# Editing a minibinder against a bacterial peptidase A2 domain-containing protein

The target is a peptidase A2 domain-containing protein from bacteria.

Target sequence: MSDLNRYTYISTDPGLGEAGFRPMLPLCLFHQQNSVTGSGLLDTGASVNVMPYDLGIALGYEWERQTTALSLTGNLSQYEARVVLAEAIVGQFEPVRFVFAWTQAKNLPLILGQVNFFIEFDVCFSRSQLSFDVNRKQL

Starting binder: ETLEEEGERLLNRADRLVDRFLAAPEPSREIFRQTQRVLAQLDRVAEAYAALGGKTPAVERFLQRLAFFRQFAFFMKMILAQ

Co-folded model of the target and the binder:
């Protein structure tokens, strides 16, 4: 496997010790003339990708212009979410269009979930090595 | 029209349906029905590519775009059901 597709877990909550290490995937998101370089939490338990509020603002979305609402589950169910699309570049792979539930919730990471991150990419988690490998699904 | 030209035309129409669904003032069952019809046409193009046997970069790109459109059509259905 290429070292270009391997990533390490990072500590996102030092107070939790080993449990605070999370698989955060670096990526670049694009919308119109705006781009944001950041990272997303790989969350196989999330049904959809979730975009935090400020990231959507930085990409140039206007909350009032997004008319397609989506209900989220769990702790996010009390916040409104609206559907947006962004182009994403992960590592050396070709650009991929992602759908996100753009939420007004605070203090959450960008979340990469089943629709559509895990449908487009295969991931192998190696927790004992604090690493994961990402590959684009071949069709 | 070639198979490649037909596939590109249908995928461009699919992209417009996605944009229209998201831009509509409320979720549209008519746009979803049109999405289902375009999916059926794209499925026939995918079958034709399979019958030809080769996987060129153009075919792989077509299949990747079709995969996204199928997922978004499922997403439309989910939104319409809530």
């Amino acid at each position: 496997m290429s070292d270009l597709n391997r990533y390490t877990y990072i500590s996102t909550d030092p107070g939790l010790g080993e449990a605070g290490f999370r698989p955060m995937l670096p990526l670049c998101l694009f919308h119109q003339q705006n781009s944001v370089t950041g990272s997303g939490l790989l969350d196989t338990g999330a049904s959809v990708n979730v975009m935090p509020y400020d990231l959507g603002i930085a990409l140039g979305y206007e909350w009032e212009r997004q008319t397609t609402a989506l209900s989220l589950t769990g702790n996010l169910s009390q916040y409104e979410a609206r559907v947006v699309l962004a182009e994403a570049i992960v590592g050396q792979f070709e650009p991929v269009r992602f759908v996100f539930a753009w939420t007004q919730a605070k203090n959450l990471p960008l979340i990469l979930g089943q629709v559509n991150f895990f449908i487009e990419f295969d991931v192998c988690f190696s927790r004992s090595q604090l690493s994961f490998d990402v590959n684009r699904k071949q069709l | 029209e070639t198979l490649e030209e037909e596939g590109e035309r249908l995928l461009n129409r699919a992209d417009r349906l996605v944009d229209r669904f998201l831009a509509a003032p409320e979720p549209s069952r008519e746009i979803f029905r049109q999405t289902q019809r375009v999916l059926a046409q794209l499925d026939r193009v995918a079958e034709a590519y399979a019958a030809l046997g080769g996987k060129t970069p153009a075919v792989e790109r077509f299949l990747q775009r079709l995969a996204f459109f199928r997922q978004f059509a499922f997403f439309m259905k989910m939104i319409l059901a809530q």

All the structures and binding effects described here come from computation rather than measurement.

## Candidate 1

Problem: Does Q to F at position 82, the binder's last residue, do anything to binding at all?

Solution: Yes, it greatly weakens predicted binding. Q82 hydrogen-bonds to the backbone of target A69 and S71, whereas the F82 binder cannot be placed reliably on the target. Losing the amide probably matters, since a phenyl ring cannot replace its hydrogen bonds. The starting design remains the running best.

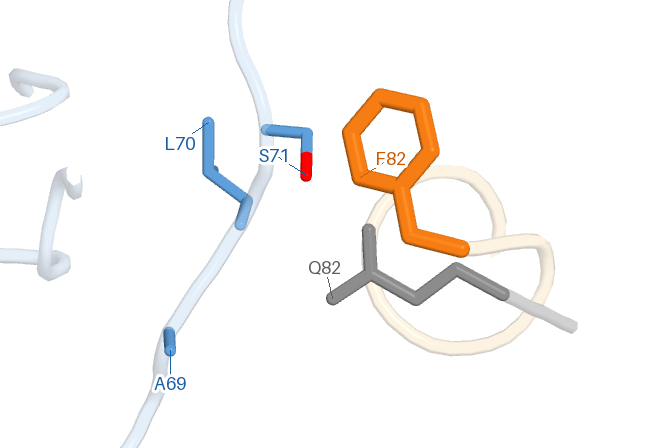
Q to F at position 82, with the old side chain in gray, the new one in orange, and target A69, L70 and S71 in blue. Only one of the repeated predictions is pictured each time, with dashes for its possible hydrogen bonds; the description keeps to bonds found in a majority of the models.

## Candidate 2

Problem: Imagine a binder that differs from the running best only by E to Q at position 47, in helix 2. How would its affinity compare?

Solution: Predicted affinity is roughly unchanged. Neither side chain keeps in contact with the target, which may be why removing the charge matters so little. Elsewhere, binder A67 meets target L139 without evident benefit. The edit is not kept.

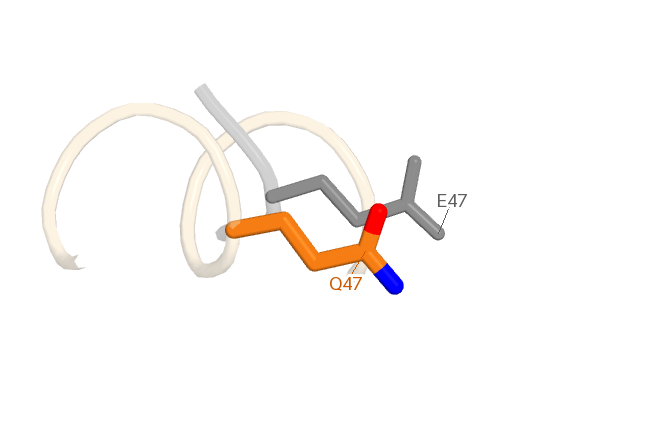
E to Q at position 47, with no target residue near enough to draw.

## Candidate 3

Problem: What's F to I at position 75, in helix 3, likely to do to binding?

Solution: The prediction is a large enhancement. F75 rests against target L70, V83 and V99, while I75 sits against V99 and V115. Target T68 loses its contact with binder I79 but gains packing from binder F21 and a backbone hydrogen bond with binder L22. The smaller, branched side chain may fit this hydrophobic patch better and let helix 1 settle closer. This candidate becomes the running best.

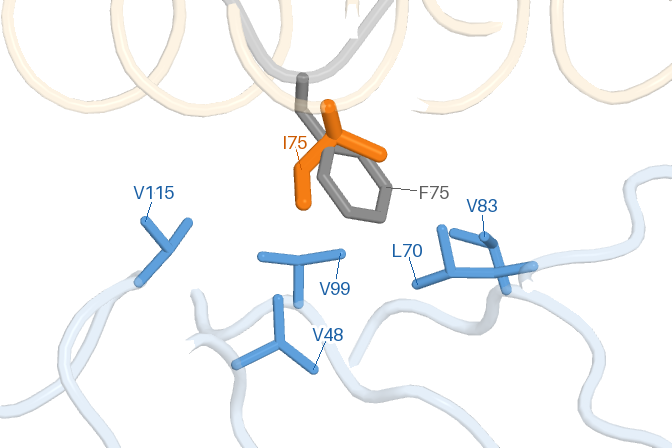
F to I at position 75, with target V48, L70, V83, V99 and V115.

## Candidate 4

Problem: Does Q to F at position 71, in helix 3, affect binding?

Solution: Yes, modelled binding is much weaker. Q71 lies against target N116 and I119. F71 keeps I119 but trades N116 for V99 and V115. Meanwhile, binder F74 loses target V115, and binder I79 regains target T68. The ring may be crowding a patch that its neighbours already fill. Q71 stays.

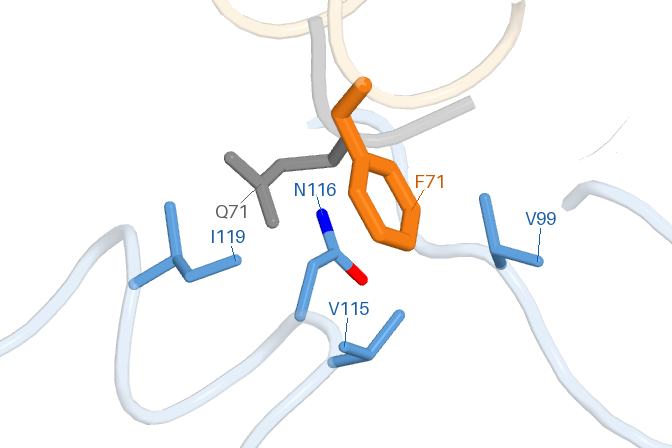
Q to F at position 71, with target V99, V115, N116 and I119.

## Candidate 5

Problem: Suppose the only edit to the running best is F to E at position 68, in helix 3. How would affinity compare?

Solution: It is predicted to be far lower. F68 packs against target L85 and R97, and with E68 no dependable bound arrangement emerges. Glutamate might seem a natural partner for arginine, but the ring's nonpolar surface appears more valuable here. F68 stays.

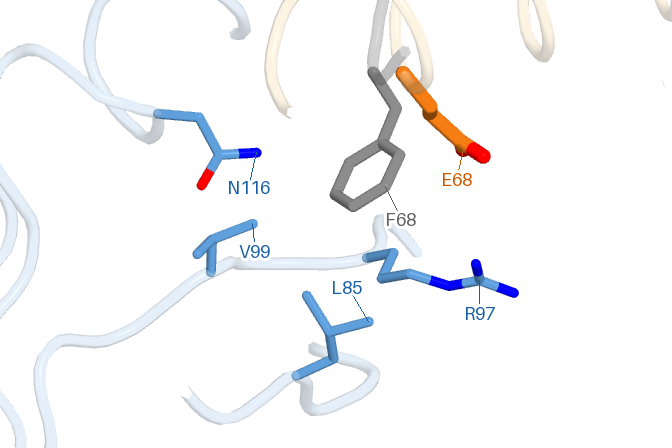
F to E at position 68, with target L85, R97, V99 and N116.

## Candidate 6

Problem: What should we expect from F to H at position 69, also in helix 3?

Solution: Next to nothing changes in predicted binding. F69 has no lasting target contact, and H69 only grazes target R97, so the position seems peripheral. Binder D15 gains a salt bridge to target R97 and binder F68 reaches target V99, yet these bring no clear advantage. The edit is set aside.

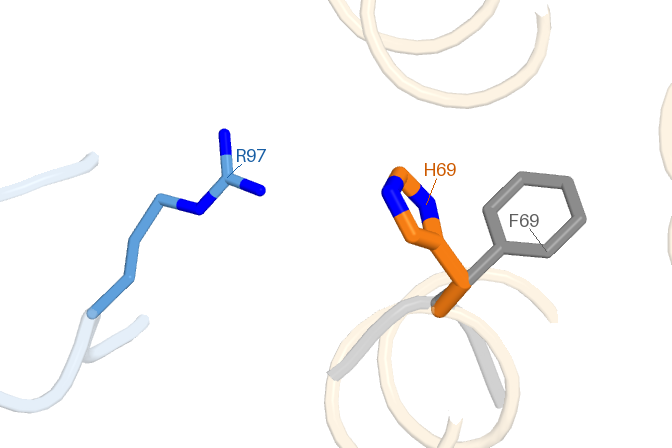
F to H at position 69, with target R97.

## Candidate 7

Problem: Does Q to M at position 82, at the binder's tail, make any difference to binding?

Solution: Yes, it weakens computed binding. Q82 hydrogen-bonds to the backbone of target A69 and S71, and also to the S71 side chain. M82 merely brushes target A69, L70 and S71. Methionine has a similar reach to glutamine, which suggests that the polar tip is what counts. Q82 stays.

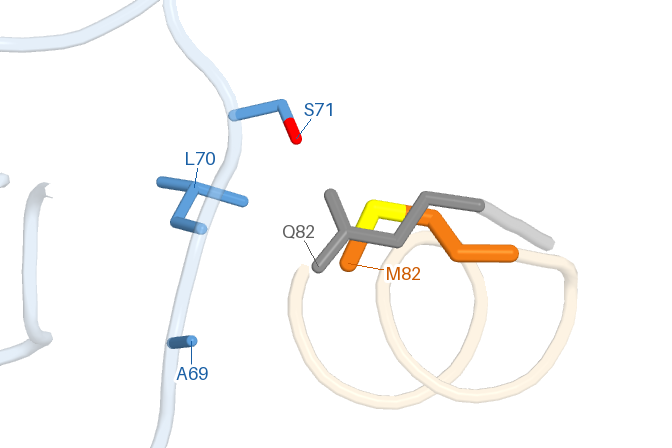
Q to M at position 82, with target A69, L70 and S71.

## Candidate 8

Problem: Picture the running best with just Q to R at position 64, in helix 3. Where would its affinity stand?

Solution: Predicted affinity is higher. Q64 leans on target L139. R64 keeps that contact, packs against target R136 and hydrogen-bonds to the backbone of target K137, while binder Q82 gains contact with target L70. Arginine's reach and hydrogen bonding apparently outweigh the cost of lying near the like charge of R136. This candidate becomes the running best.

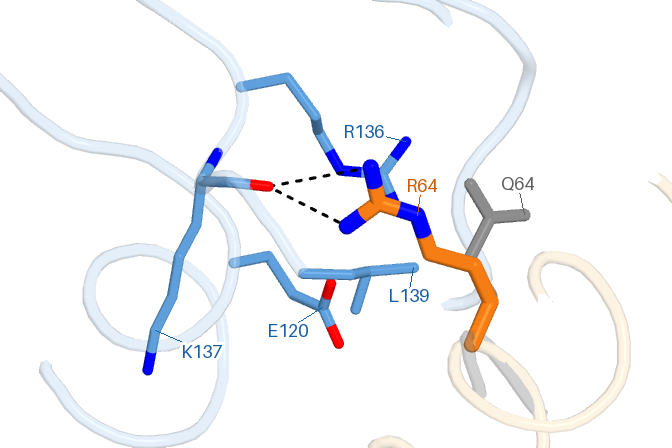
Q to R at position 64, with target E120, R136, K137 and L139.

## Candidate 9

Problem: How is R to Y at position 64 likely to affect binding?

Solution: It is predicted to diminish it. Y64 still packs against target R136 and L139 and removes the charge repulsion, but the hydrogen bond to the backbone of target K137 is gone. That bond therefore looks like an important part of arginine's contribution. R64 stays.

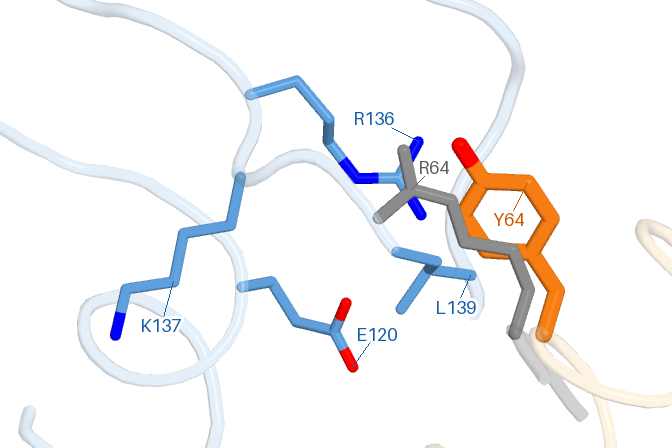
R to Y at position 64, with target E120, R136, K137 and L139.

## Candidate 10

Problem: Does binding respond to L to N at position 22, in helix 1?

Solution: Yes, predicted binding falls sharply. L22 nestles against target T68, V83 and L85 and makes backbone hydrogen bonds with target T67 and T68. With N22, the binder's placement becomes uncertain. Asparagine is close to leucine in size, but its polar amide probably suits this largely nonpolar spot poorly. L22 stays.

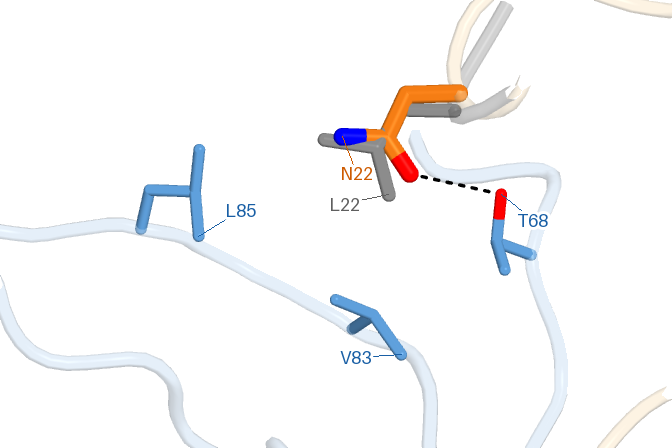
L to N at position 22, with target T68, V83 and L85.

## Candidate 11

Problem: Imagine changing only A to L at position 24, in the loop after helix 1. How would affinity compare?

Solution: Computed affinity is comparable. Both residues make a backbone hydrogen bond with target T67, an interaction that presumably depends little on the binder's side chain. A new contact between binder M78 and target L70 brings no apparent gain. The edit is not carried forward.

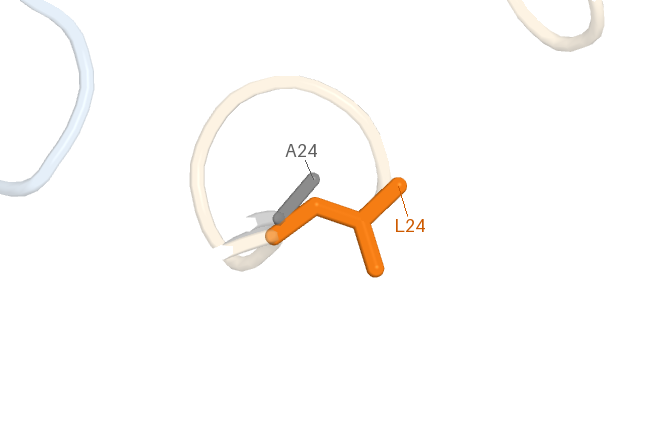
A to L at position 24, with no target residue close enough to show.

## Candidate 12

Problem: What's N to D at position 12, in helix 1, likely to do?

Solution: Likely nothing, as predicted binding is about the same. Neither residue steadily engages the target, so the added negative charge seems to have nothing there to attract or repel. The running best is unchanged.

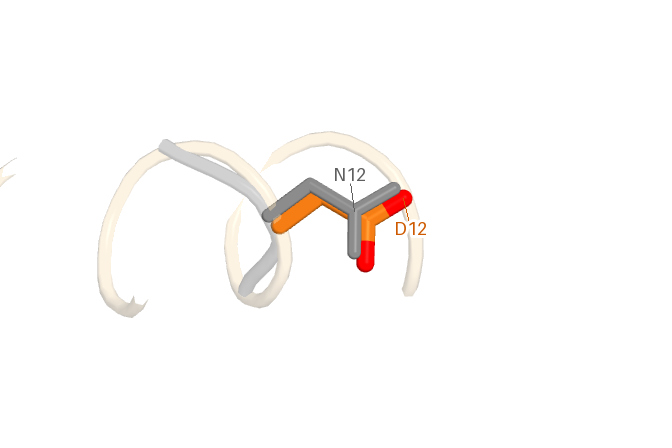
N to D at position 12, with no target residue within drawing range.

## Candidate 13

Problem: Does Q to W at position 82, at the end of the chain, alter binding?

Solution: Yes, modelled binding is far weaker. Q82 hydrogen-bonds to target A69 and S71 and rests on target L70, while W82 holds no stable contact. Binder F68, Q71 and M78 also lose their packing against target L85, N116 and V48, respectively. As with phenylalanine and methionine, a mostly nonpolar side chain seems unable to stand in for the amide. Q82 stays.

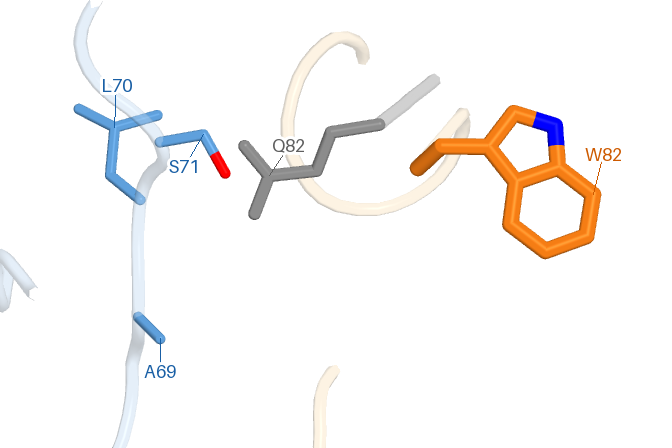
Q to W at position 82, with target A69, L70 and S71.

## Candidate 14

Problem: Take the running best with I to K at position 79, in helix 3. How would its affinity compare?

Solution: Expected affinity is much lower. I79 packs against target L70, and the K79 binder finds no convincing position on the target. A plausible reason is the cost of drawing a charged group out of water and setting it against leucine. I79 stays.

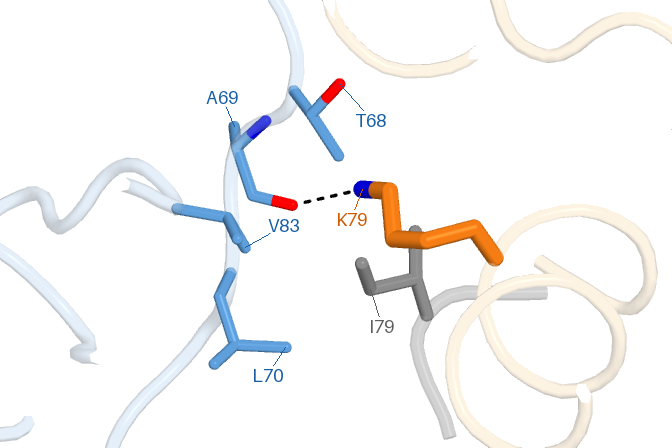
I to K at position 79, with target T68, A69, L70 and V83.

## Candidate 15

Problem: What effect is K to F at position 55, in the loop before helix 3, likely to have?

Solution: Hardly any effect on binding is predicted. K55 hydrogen-bonds to the backbone of target L139, whereas F55 packs against that residue. The interactions may be of similar worth, or both may contribute little. The edit is not kept.

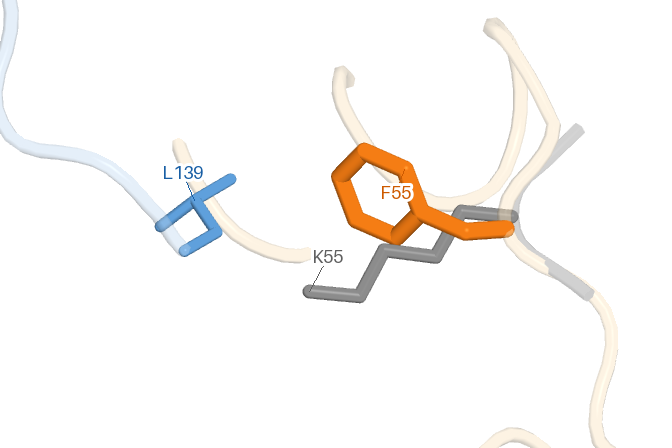
K to F at position 55, with target L139.

## Candidate 16

Problem: Does A to S at position 67, in helix 3, do anything to binding at all?

Solution: Yes, it strengthens predicted binding. A67 only skims target E120, while S67 hydrogen-bonds to it. The hydroxyl probably gives the carboxylate a partner while adding very little bulk. This candidate becomes the running best.

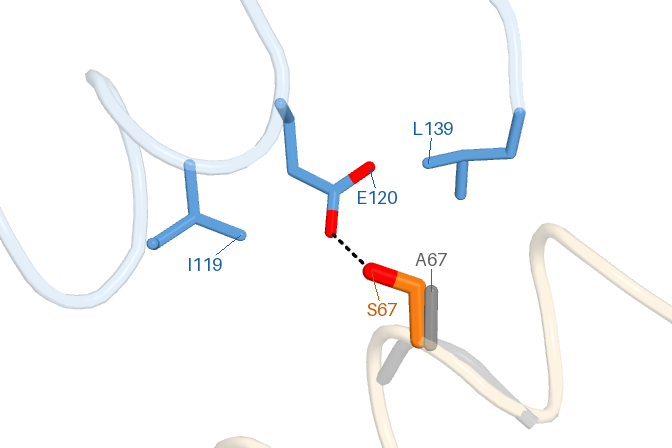
A to S at position 67, with target I119, E120 and L139.

## The overall best design

Candidate 16 is the best overall and is predicted to bind far better than the start. It combines F to I at position 75, Q to R at position 64 and A to S at position 67.

Final sequence: ETLEEEGERLLNRADRLVDRFLAAPEPSREIFRQTQRVLAQLDRVAEAYAALGGKTPAVERFLRRLSFFRQFAFIMKMILAQ

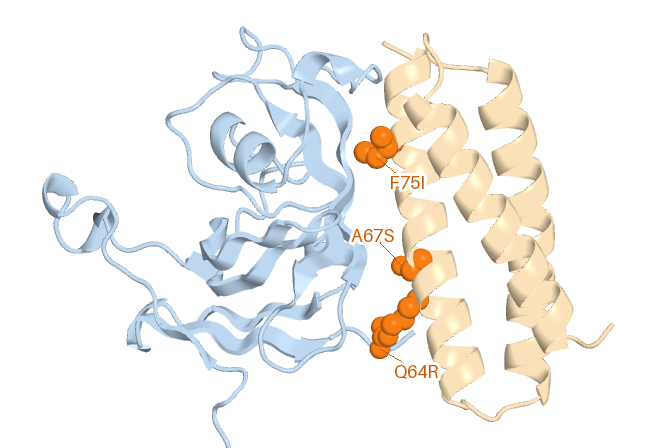
The whole final complex, with the target in pale blue, the binder in pale orange and the side chains that differ from the start as orange spheres.

## What this target wants from a binder

The predictions favor a well-fitted hydrophobic core. Binder L22 sits against target T68, V83 and L85, binder F68 against target L85 and R97, and binder I79 against target L70. At position 75, isoleucine against target V99 and V115 is strongly preferred to phenylalanine.

Around that core, they favor polar side chains. Binder Q82 hydrogen-bonds to target A69 and S71, binder R64 to the backbone of target K137, and binder S67 to target E120, while binder Q71 rests against target N116 and I119. The edits tried at binder positions 12, 24, 47, 55 and 69 make little predicted difference.

The predictions argue against polar or charged replacements at binder positions 22, 68 and 79, aromatic rings at 64 and 71, and hydrophobic substitutes for the glutamine at 82.